# Substitutions in a nanobody against the YcgL domain-containing protein M911_01360

The target was the YcgL domain-containing protein M911_01360 from Gammaproteobacteria, or possibly one domain of it. Its site combined strands bearing hydrophobic and charged side chains with an arginine-containing loop.

Target sequence: MQCYVYRSSRRQDTYVYLPAKDDFSNIPQALLNVFGTPEFALEFVLSPDRRLAREDPSQVLANLKNQGFHLQMPPENDRPA

Starting binder, a 125-residue nanobody: QVQLQESGGGTVQPGGSLKLSCSAAPELFRRLKTMGWFRQAPGQEREFVAGIVELVDDSYYADSVKGRFTISRDNAMNAVYLQMNSVKAEDTAVYYCAAARNPSYSRSASSFDYWGQGTQVTVSS

Predicted starting complex, target first:
Amino acid sequence: MQCYVYRSSRRQDTYVYLPAKDDFSNIPQALLNVFGTPEFALEFVLSPDRRLAREDPSQVLANLKNQGFHLQMPPENDRPA
Amino acid sequence: QVQLQESGGGTVQPGGSLKLSCSAAPELFRRLKTMGWFRQAPGQEREFVAGIVELVDDSYYADSVKGRFTISRDNAMNAVYLQMNSVKAEDTAVYYCAAARNPSYSRSASSFDYWGQGTQVTVSS
């Protein structure tokens, strides 16, 4: 499954994954307000056995299928100062 | 002030192997989402060699080094490595570690915010 990753312009280490490039229509407006203007970072092929640095690939796939995006927050130990 | 520290440079014979290391303080390293290596031979522009994108655990290479060089990242050691195999005379250069806070598959030096001072690799018979 092709996956498109966008960086938050307002929050460090905060990303959203999309199943279609530039399709933010499924993201709640309140979330977009906090997230800021999405900045495209990269695209890649996601599968259940694809390793990601922090996220569970199966959970990302499920979120993309069920809600049309996946939000990745920074780890609590790496929260912005 | 240098925030990335390269090591492992030296002289190696054609066909040989060498491993370069690049490290940073733990607090900086945890924020670096793209790391890579560039090189510059005398009289040439700095060129991309290899990169690794932490977010998606993926690496990418210049065509000239594919199959011979391997980049890896070790979060426990706060380091990135470049394993250089089957080296050629054309690989002789100063090798620079580079890093960025943003994940990307960029091959452009302007996308990287942090740089080491460089380590010399010389391939000679």

All complexes were modeled, and all binding outcomes were predicted from them rather than measured. Numbering is sequential along each chain, not by an antibody scheme, and every substitution was in the binder.

At the start, the binder's CDR2 lay against target Y15, L42, F44 and the loop from R50 to A53. CDR3 met target R7, Y15 and L42, while CDR1 made polar contacts with target Q12 and D13. Each variant was made from, and compared with, the best design so far.

(1) With L55→H + R101→G introduced, predicted affinity fell sharply. Binder L55 had packed against target Y15 and shared a backbone hydrogen bond with target A53, while binder R101 only grazed Y15. The variant could not be placed reliably. Polar histidine may have suited this CDR2 contact poorly, or glycine may have loosened CDR3.

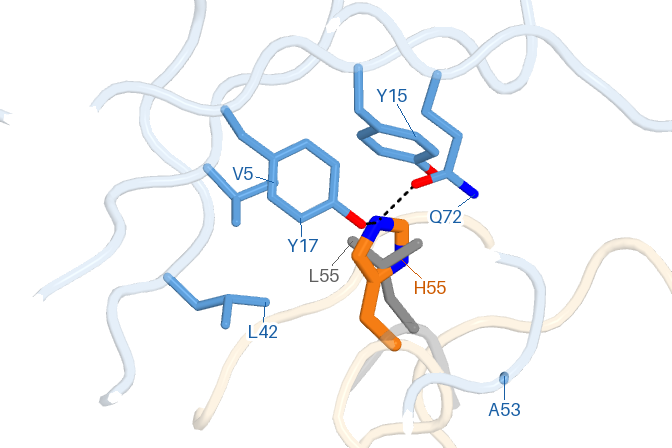
L55→H is shown with the old side chain in gray, the new one in orange, and target residues including V5, Y15 and A53 in blue. The close-ups each come from a single predicted structure, whose polar contacts are dashed; the text counts only contacts that most of the models share.

(2) Modeling suggested that, upon V53→K, the binder lost much of its affinity. Binder V53 in CDR2 had only brushed target L42, and no dependable binding arrangement emerged with lysine. That marginal contact did not explain the loss, although a long, charged side chain may have been hard to accommodate beside leucine.

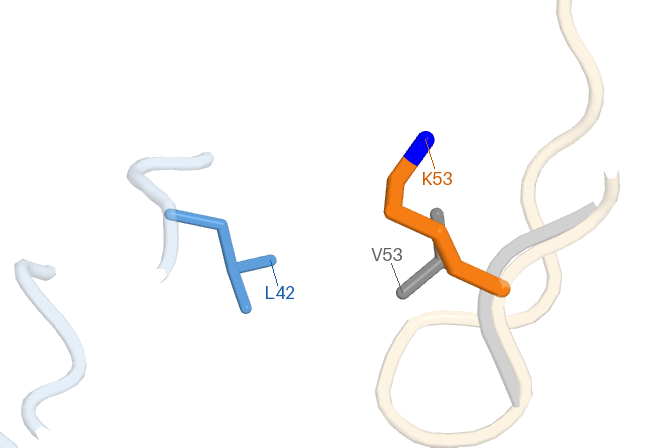
V53→K is shown beside target L42.

(3) Engineering in V56→G + N102→M was predicted to make the binder a far looser partner. Binder V56 in CDR2 had rested against target L42, F44 and L52, with a backbone hydrogen bond to R50, and binder N102 in CDR3 had hydrogen-bonded to target R7. The variant's position was uncertain. Losing either the valine's packing or the asparagine's polar group could have been responsible.

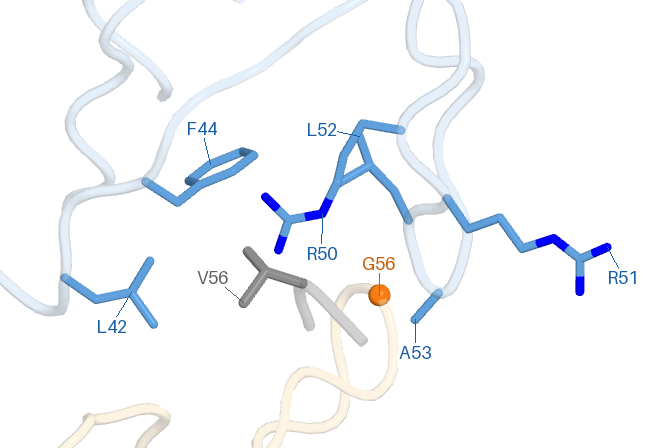
V56→G is shown on the earlier design's pose, near target L42, F44 and R50.

(4) With V53→P + Y105→L introduced, computed affinity dropped steeply. Target L42 had supported binder Y105 in CDR3 and lightly touched binder V53, but the variant gave no trustworthy complex. Proline may have distorted CDR2, or leucine may have been a poor replacement for the broad aromatic ring.

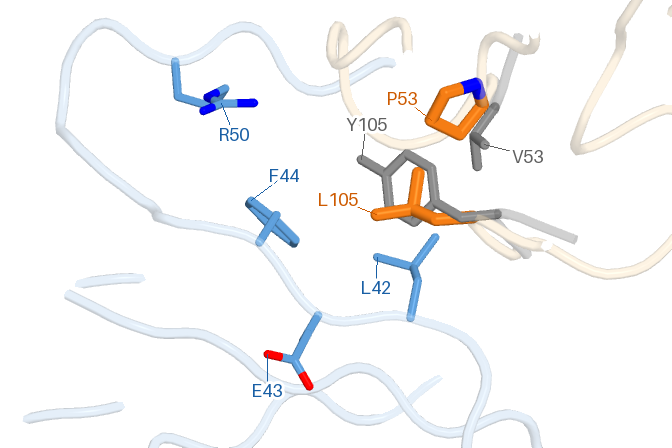
V53→P + Y105→L is shown near target L42, E43, F44 and R50.

(5) Modeling indicated that, upon L55→V + P103→L, the binder lost considerable affinity. Both original residues had lain against target Y15, and the variant had no well-defined placement. The shorter valine may have failed to reach the ring, or removing proline may have reshaped CDR3.

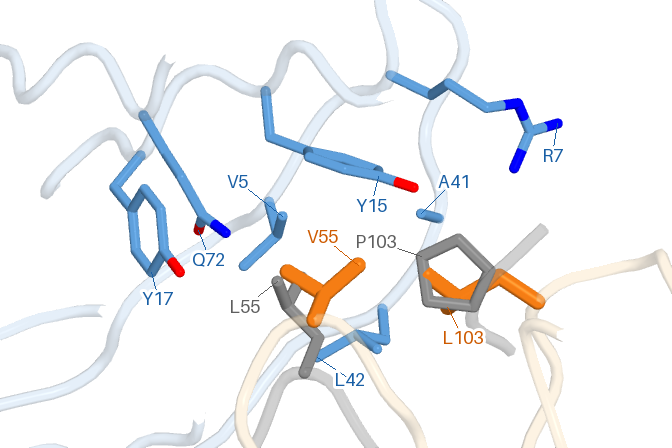
L55→V + P103→L is shown near target R7, Y15 and L42.

(6) Once V56→T + P103→H was engineered in, the target was expected to find the binder a much looser partner. The substitutions put polar groups where binder V56 had met target L42, F44 and L52 and binder P103 had met target Y15. No reliable complex was obtained, and this pair alone could not separate the two effects.

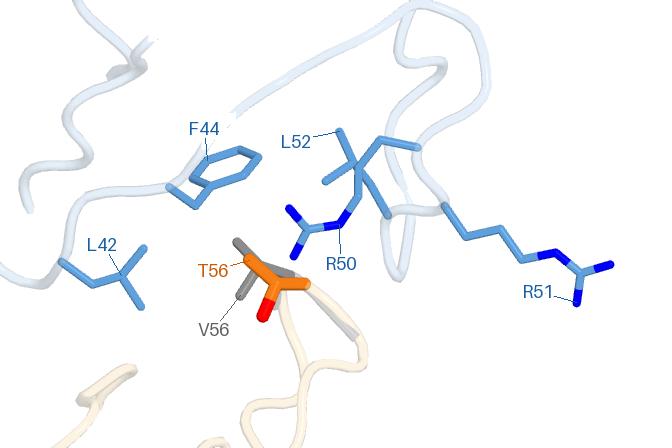
V56→T is shown on the earlier design's pose, near target L42, F44, R50, R51 and L52.

(7) With V56→T introduced alone, predicted affinity again fell sharply, and the binder's placement was unresolved. Threonine resembles valine in shape but replaces a methyl with a hydroxyl, which was probably costly to bury against target L42, F44 and L52. This substitution was enough for a large loss without any change at binder P103.

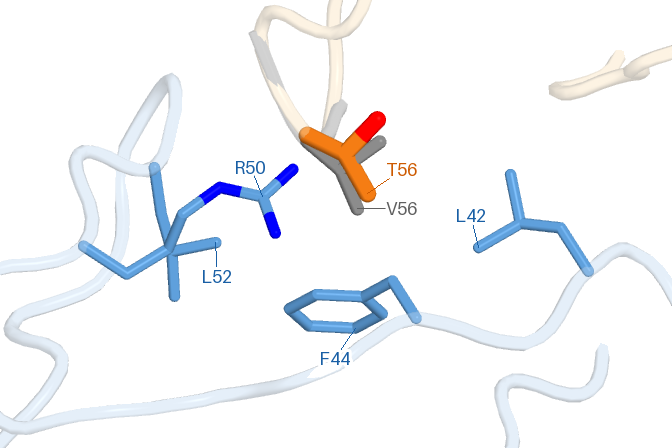
V56→T is shown on the earlier design's pose, near target L42, F44, R50 and L52.

(8) Modeling suggested that, upon L55→W + R101→Y, the binder lost much of its affinity. Both positions had bordered target Y15, the first closely and the second loosely, and no convincing fit was found afterward. Tryptophan may have been too bulky despite its hydrophobicity, although the tyrosine could also have contributed.

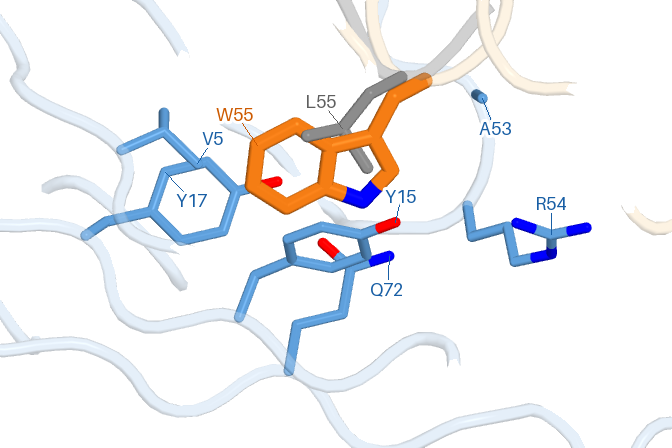
L55→W is shown on the earlier design's pose, near target V5, Y15, Y17 and A53.

(9) Engineering in R30→N was predicted to leave the binder an essentially unchanged partner. Binder R30 in CDR1 had only skimmed target D78, and asparagine made no persistent contact, so there was apparently little to lose. The substitution was not kept.

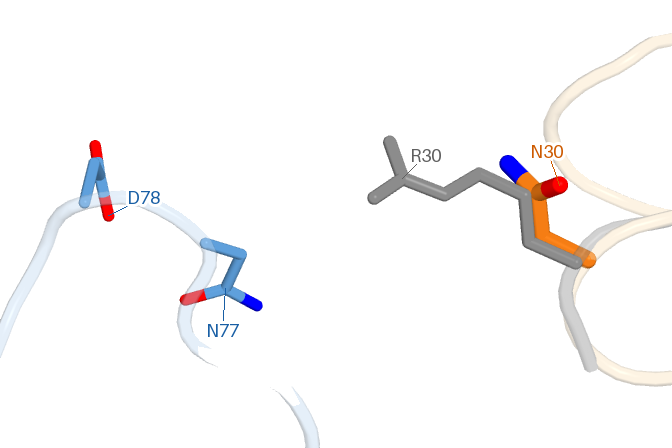
R30→N is shown near target N77 and D78.

(10) With L55→E + N102→P introduced, modeled affinity fell greatly, and the binder could not be positioned with confidence. Glutamate put a charge where leucine had covered target Y15, while proline removed the side chain that had hydrogen-bonded to target R7. Either change could have disrupted the interface.

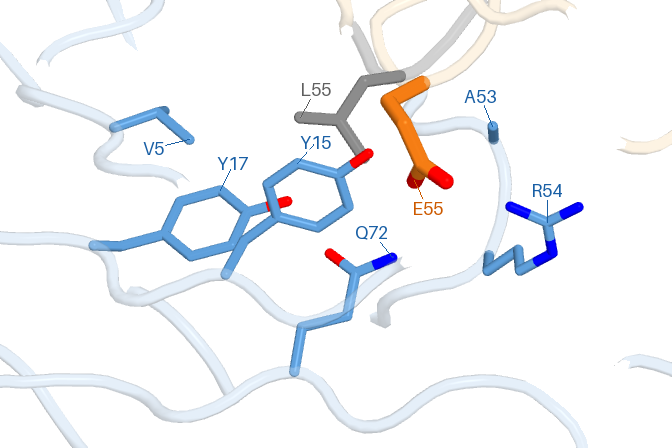
L55→E is shown on the earlier design's pose, near target V5, Y15, Y17 and A53.

(11) Modeling indicated that, upon N102→P + Y105→T, the binder suffered a large loss of affinity. These CDR3 residues had engaged target R7 and L42, respectively, and the variant lacked a clear binding mode. Proline may have constrained the loop unfavorably, and threonine offered less packing surface than tyrosine.

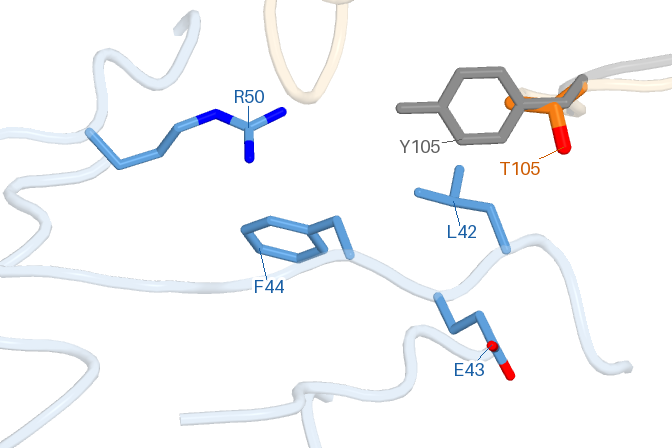
Y105→T is shown near target L42, E43, F44 and R50.

(12) Once R31→N + L55→M was engineered in, the target was expected to find the binder a tighter partner. Binder M55 kept the packing on target Y15 and the backbone hydrogen bond with A53, and also reached target V5, plausibly through its longer, flexible side chain. Binder position 31 exchanged a hydrogen bond to target Q12 for a faint contact with D13, and binder V56 stopped packing against target L42. Both substitutions were carried forward, although this variant did not separate their contributions.

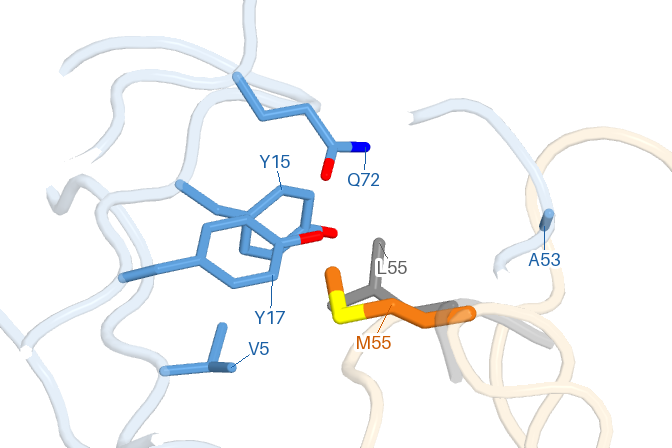
L55→M is shown near target V5, Y15, Y17 and A53.

(13) With V56→D + D58→G introduced, predicted affinity dropped steeply. Binder V56 had rested on target F44, and binder D58 had formed a salt bridge with target R50. No dependable complex emerged. A carboxylate beside the phenyl ring was a likely cause, consistent with the threonine result, but glycine may have added to the loss.

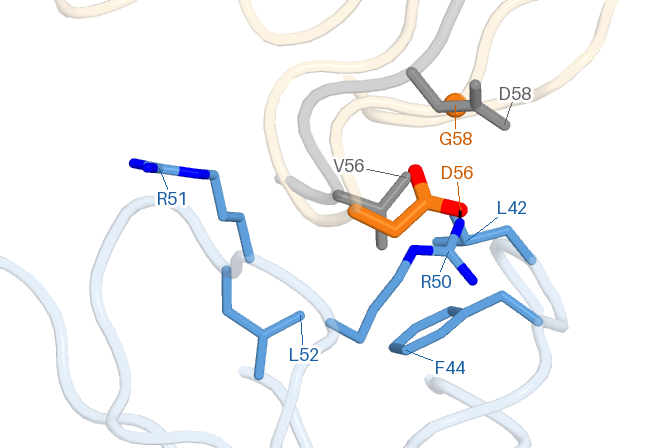
V56→D + D58→G is shown near target L42, F44 and R50.

(14) Modeling suggested that, upon D57→E, the binder retained about the same affinity. Binder D57 in CDR2 had formed a salt bridge with target R51, whereas the longer glutamate lay against target A53. The two contacts may have been of similar value, and the substitution was not kept.

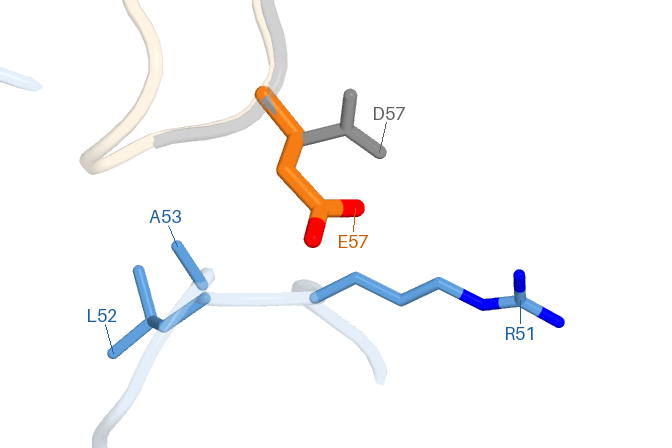
D57→E is shown near target R51, L52 and A53.

(15) Engineering in E54→F + S104→L was predicted to make the binder a far looser partner. Binder E54 in CDR2 had packed against target A53, and binder S104 in CDR3 had grazed target A41 and L42. The variant's placement was uncertain. Either larger side chain may have lacked room.

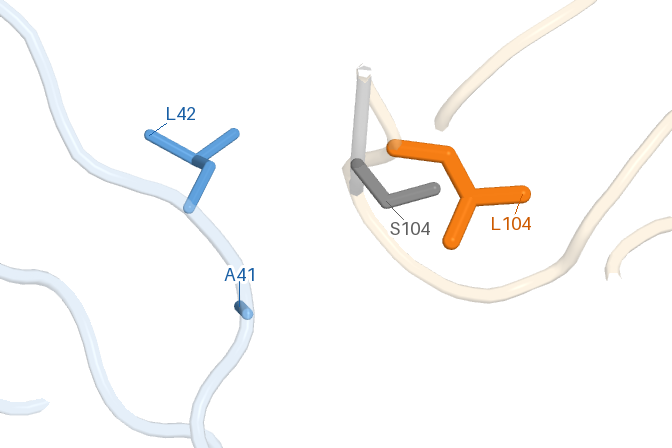
S104→L is shown on the earlier design's pose, near target A41 and L42.

(16) With R30→G + E54→R introduced, computed affinity fell sharply. Glycine lost the salt bridge that binder R30 made with target D78 in the best design so far, and binder R54 only brushed target A53, where glutamate had packed. New packing of binder D57 against target R51 did not compensate. The charge reversal may also have been unfavorable near the target's arginine-rich loop, but neither substitution was tested alone.

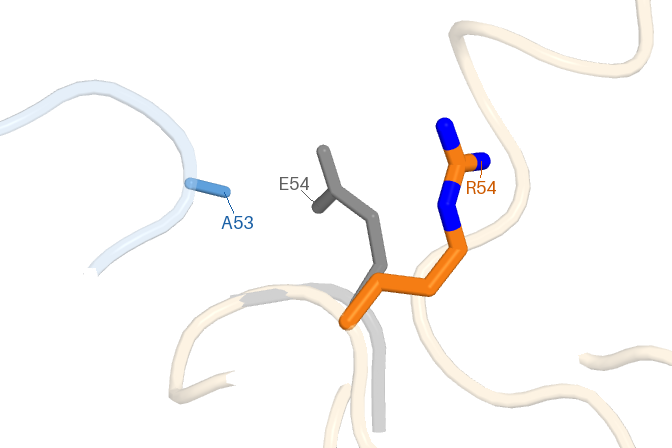
E54→R is shown beside target A53.

(17) Modeling indicated that, upon the reversion M55→L, the binder lost affinity. Leucine preserved the contacts with target Y15 and A53 but no longer packed against V5, while binder D57 gained packing on target R51. Because binder N31 remained, this variant isolated a benefit of methionine, most likely its reach to target V5.

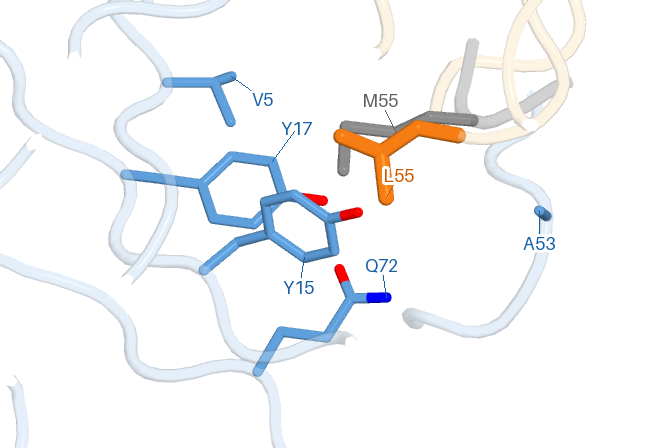
M55→L is shown near target V5, Y15, Y17 and A53.

(18) Once V56→L + N102→D was engineered in, the target was expected to find the binder a looser partner. Binder L56 lay against both target L42 and F44, and binder D102 replaced the hydrogen bond to target R7 with a salt bridge. However, the backbone hydrogen bond to target R50 disappeared, as did the packing of binder E54 on target A53. The larger leucine may have displaced CDR2, though a cost from aspartate could not be excluded.

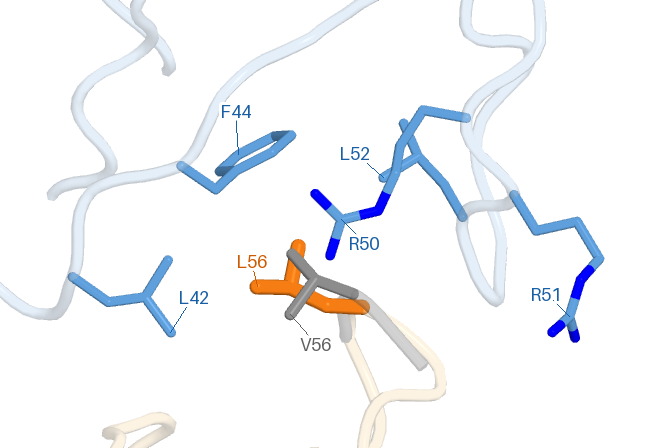
V56→L is shown near target L42, F44 and R50.

(19) With D57→I introduced, predicted affinity rose. Binder position 57 gave up its salt bridge with target R51 and instead packed along target R51, L52 and A53. Binder D58 also lost its salt bridge with target R50. Broader nonpolar contact with this loop apparently outweighed both ion pairs, and the substitution was kept.

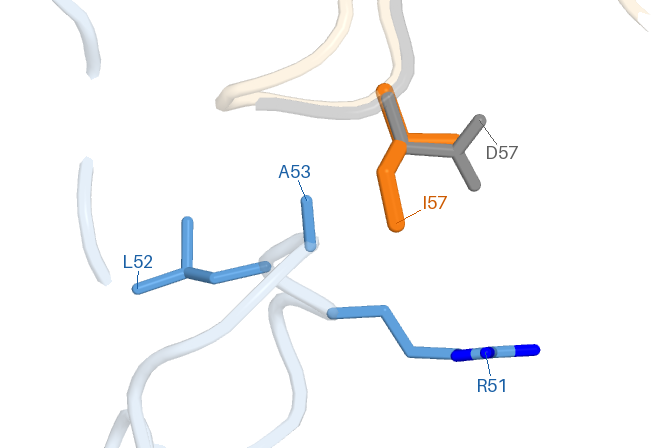
D57→I is shown near target R51, L52 and A53.

The best design overall carried R31→N + L55→M + D57→I. It was predicted to bind far better than the starting nanobody, and its interface was modeled with confidence.

Final sequence: QVQLQESGGGTVQPGGSLKLSCSAAPELFRNLKTMGWFRQAPGQEREFVAGIVEMVIDSYYADSVKGRFTISRDNAMNAVYLQMNSVKAEDTAVYYCAAARNPSYSRSASSFDYWGQGTQVTVSS

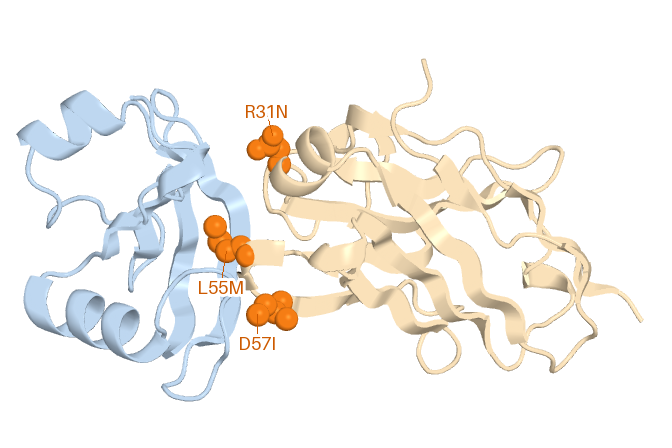
The final complex is shown with the target in pale blue, the binder in pale orange, and the side chains that differ from the start as orange spheres.

Against this target, the predictions favored a hydrophobic stretch in the binder's CDR2: flexible methionine at 55 against target V5 and Y15, compact valine at 56 against target F44, and isoleucine at 57 along target R51 to A53. Backbone hydrogen bonds to target A53 and R50 accompanied this packing. The favored design also kept binder E54 on target A53 and, in CDR3, polar N102 on target R7, P103 on target Y15 and aromatic Y105 on target L42, although these four were only ever changed in pairs of substitutions. The predictions argued most directly against lysine at binder position 53 and a polar side chain at 56. Paired substitutions further suggested avoiding polar, shorter or much bulkier residues at 55, and large or positively charged ones at 54.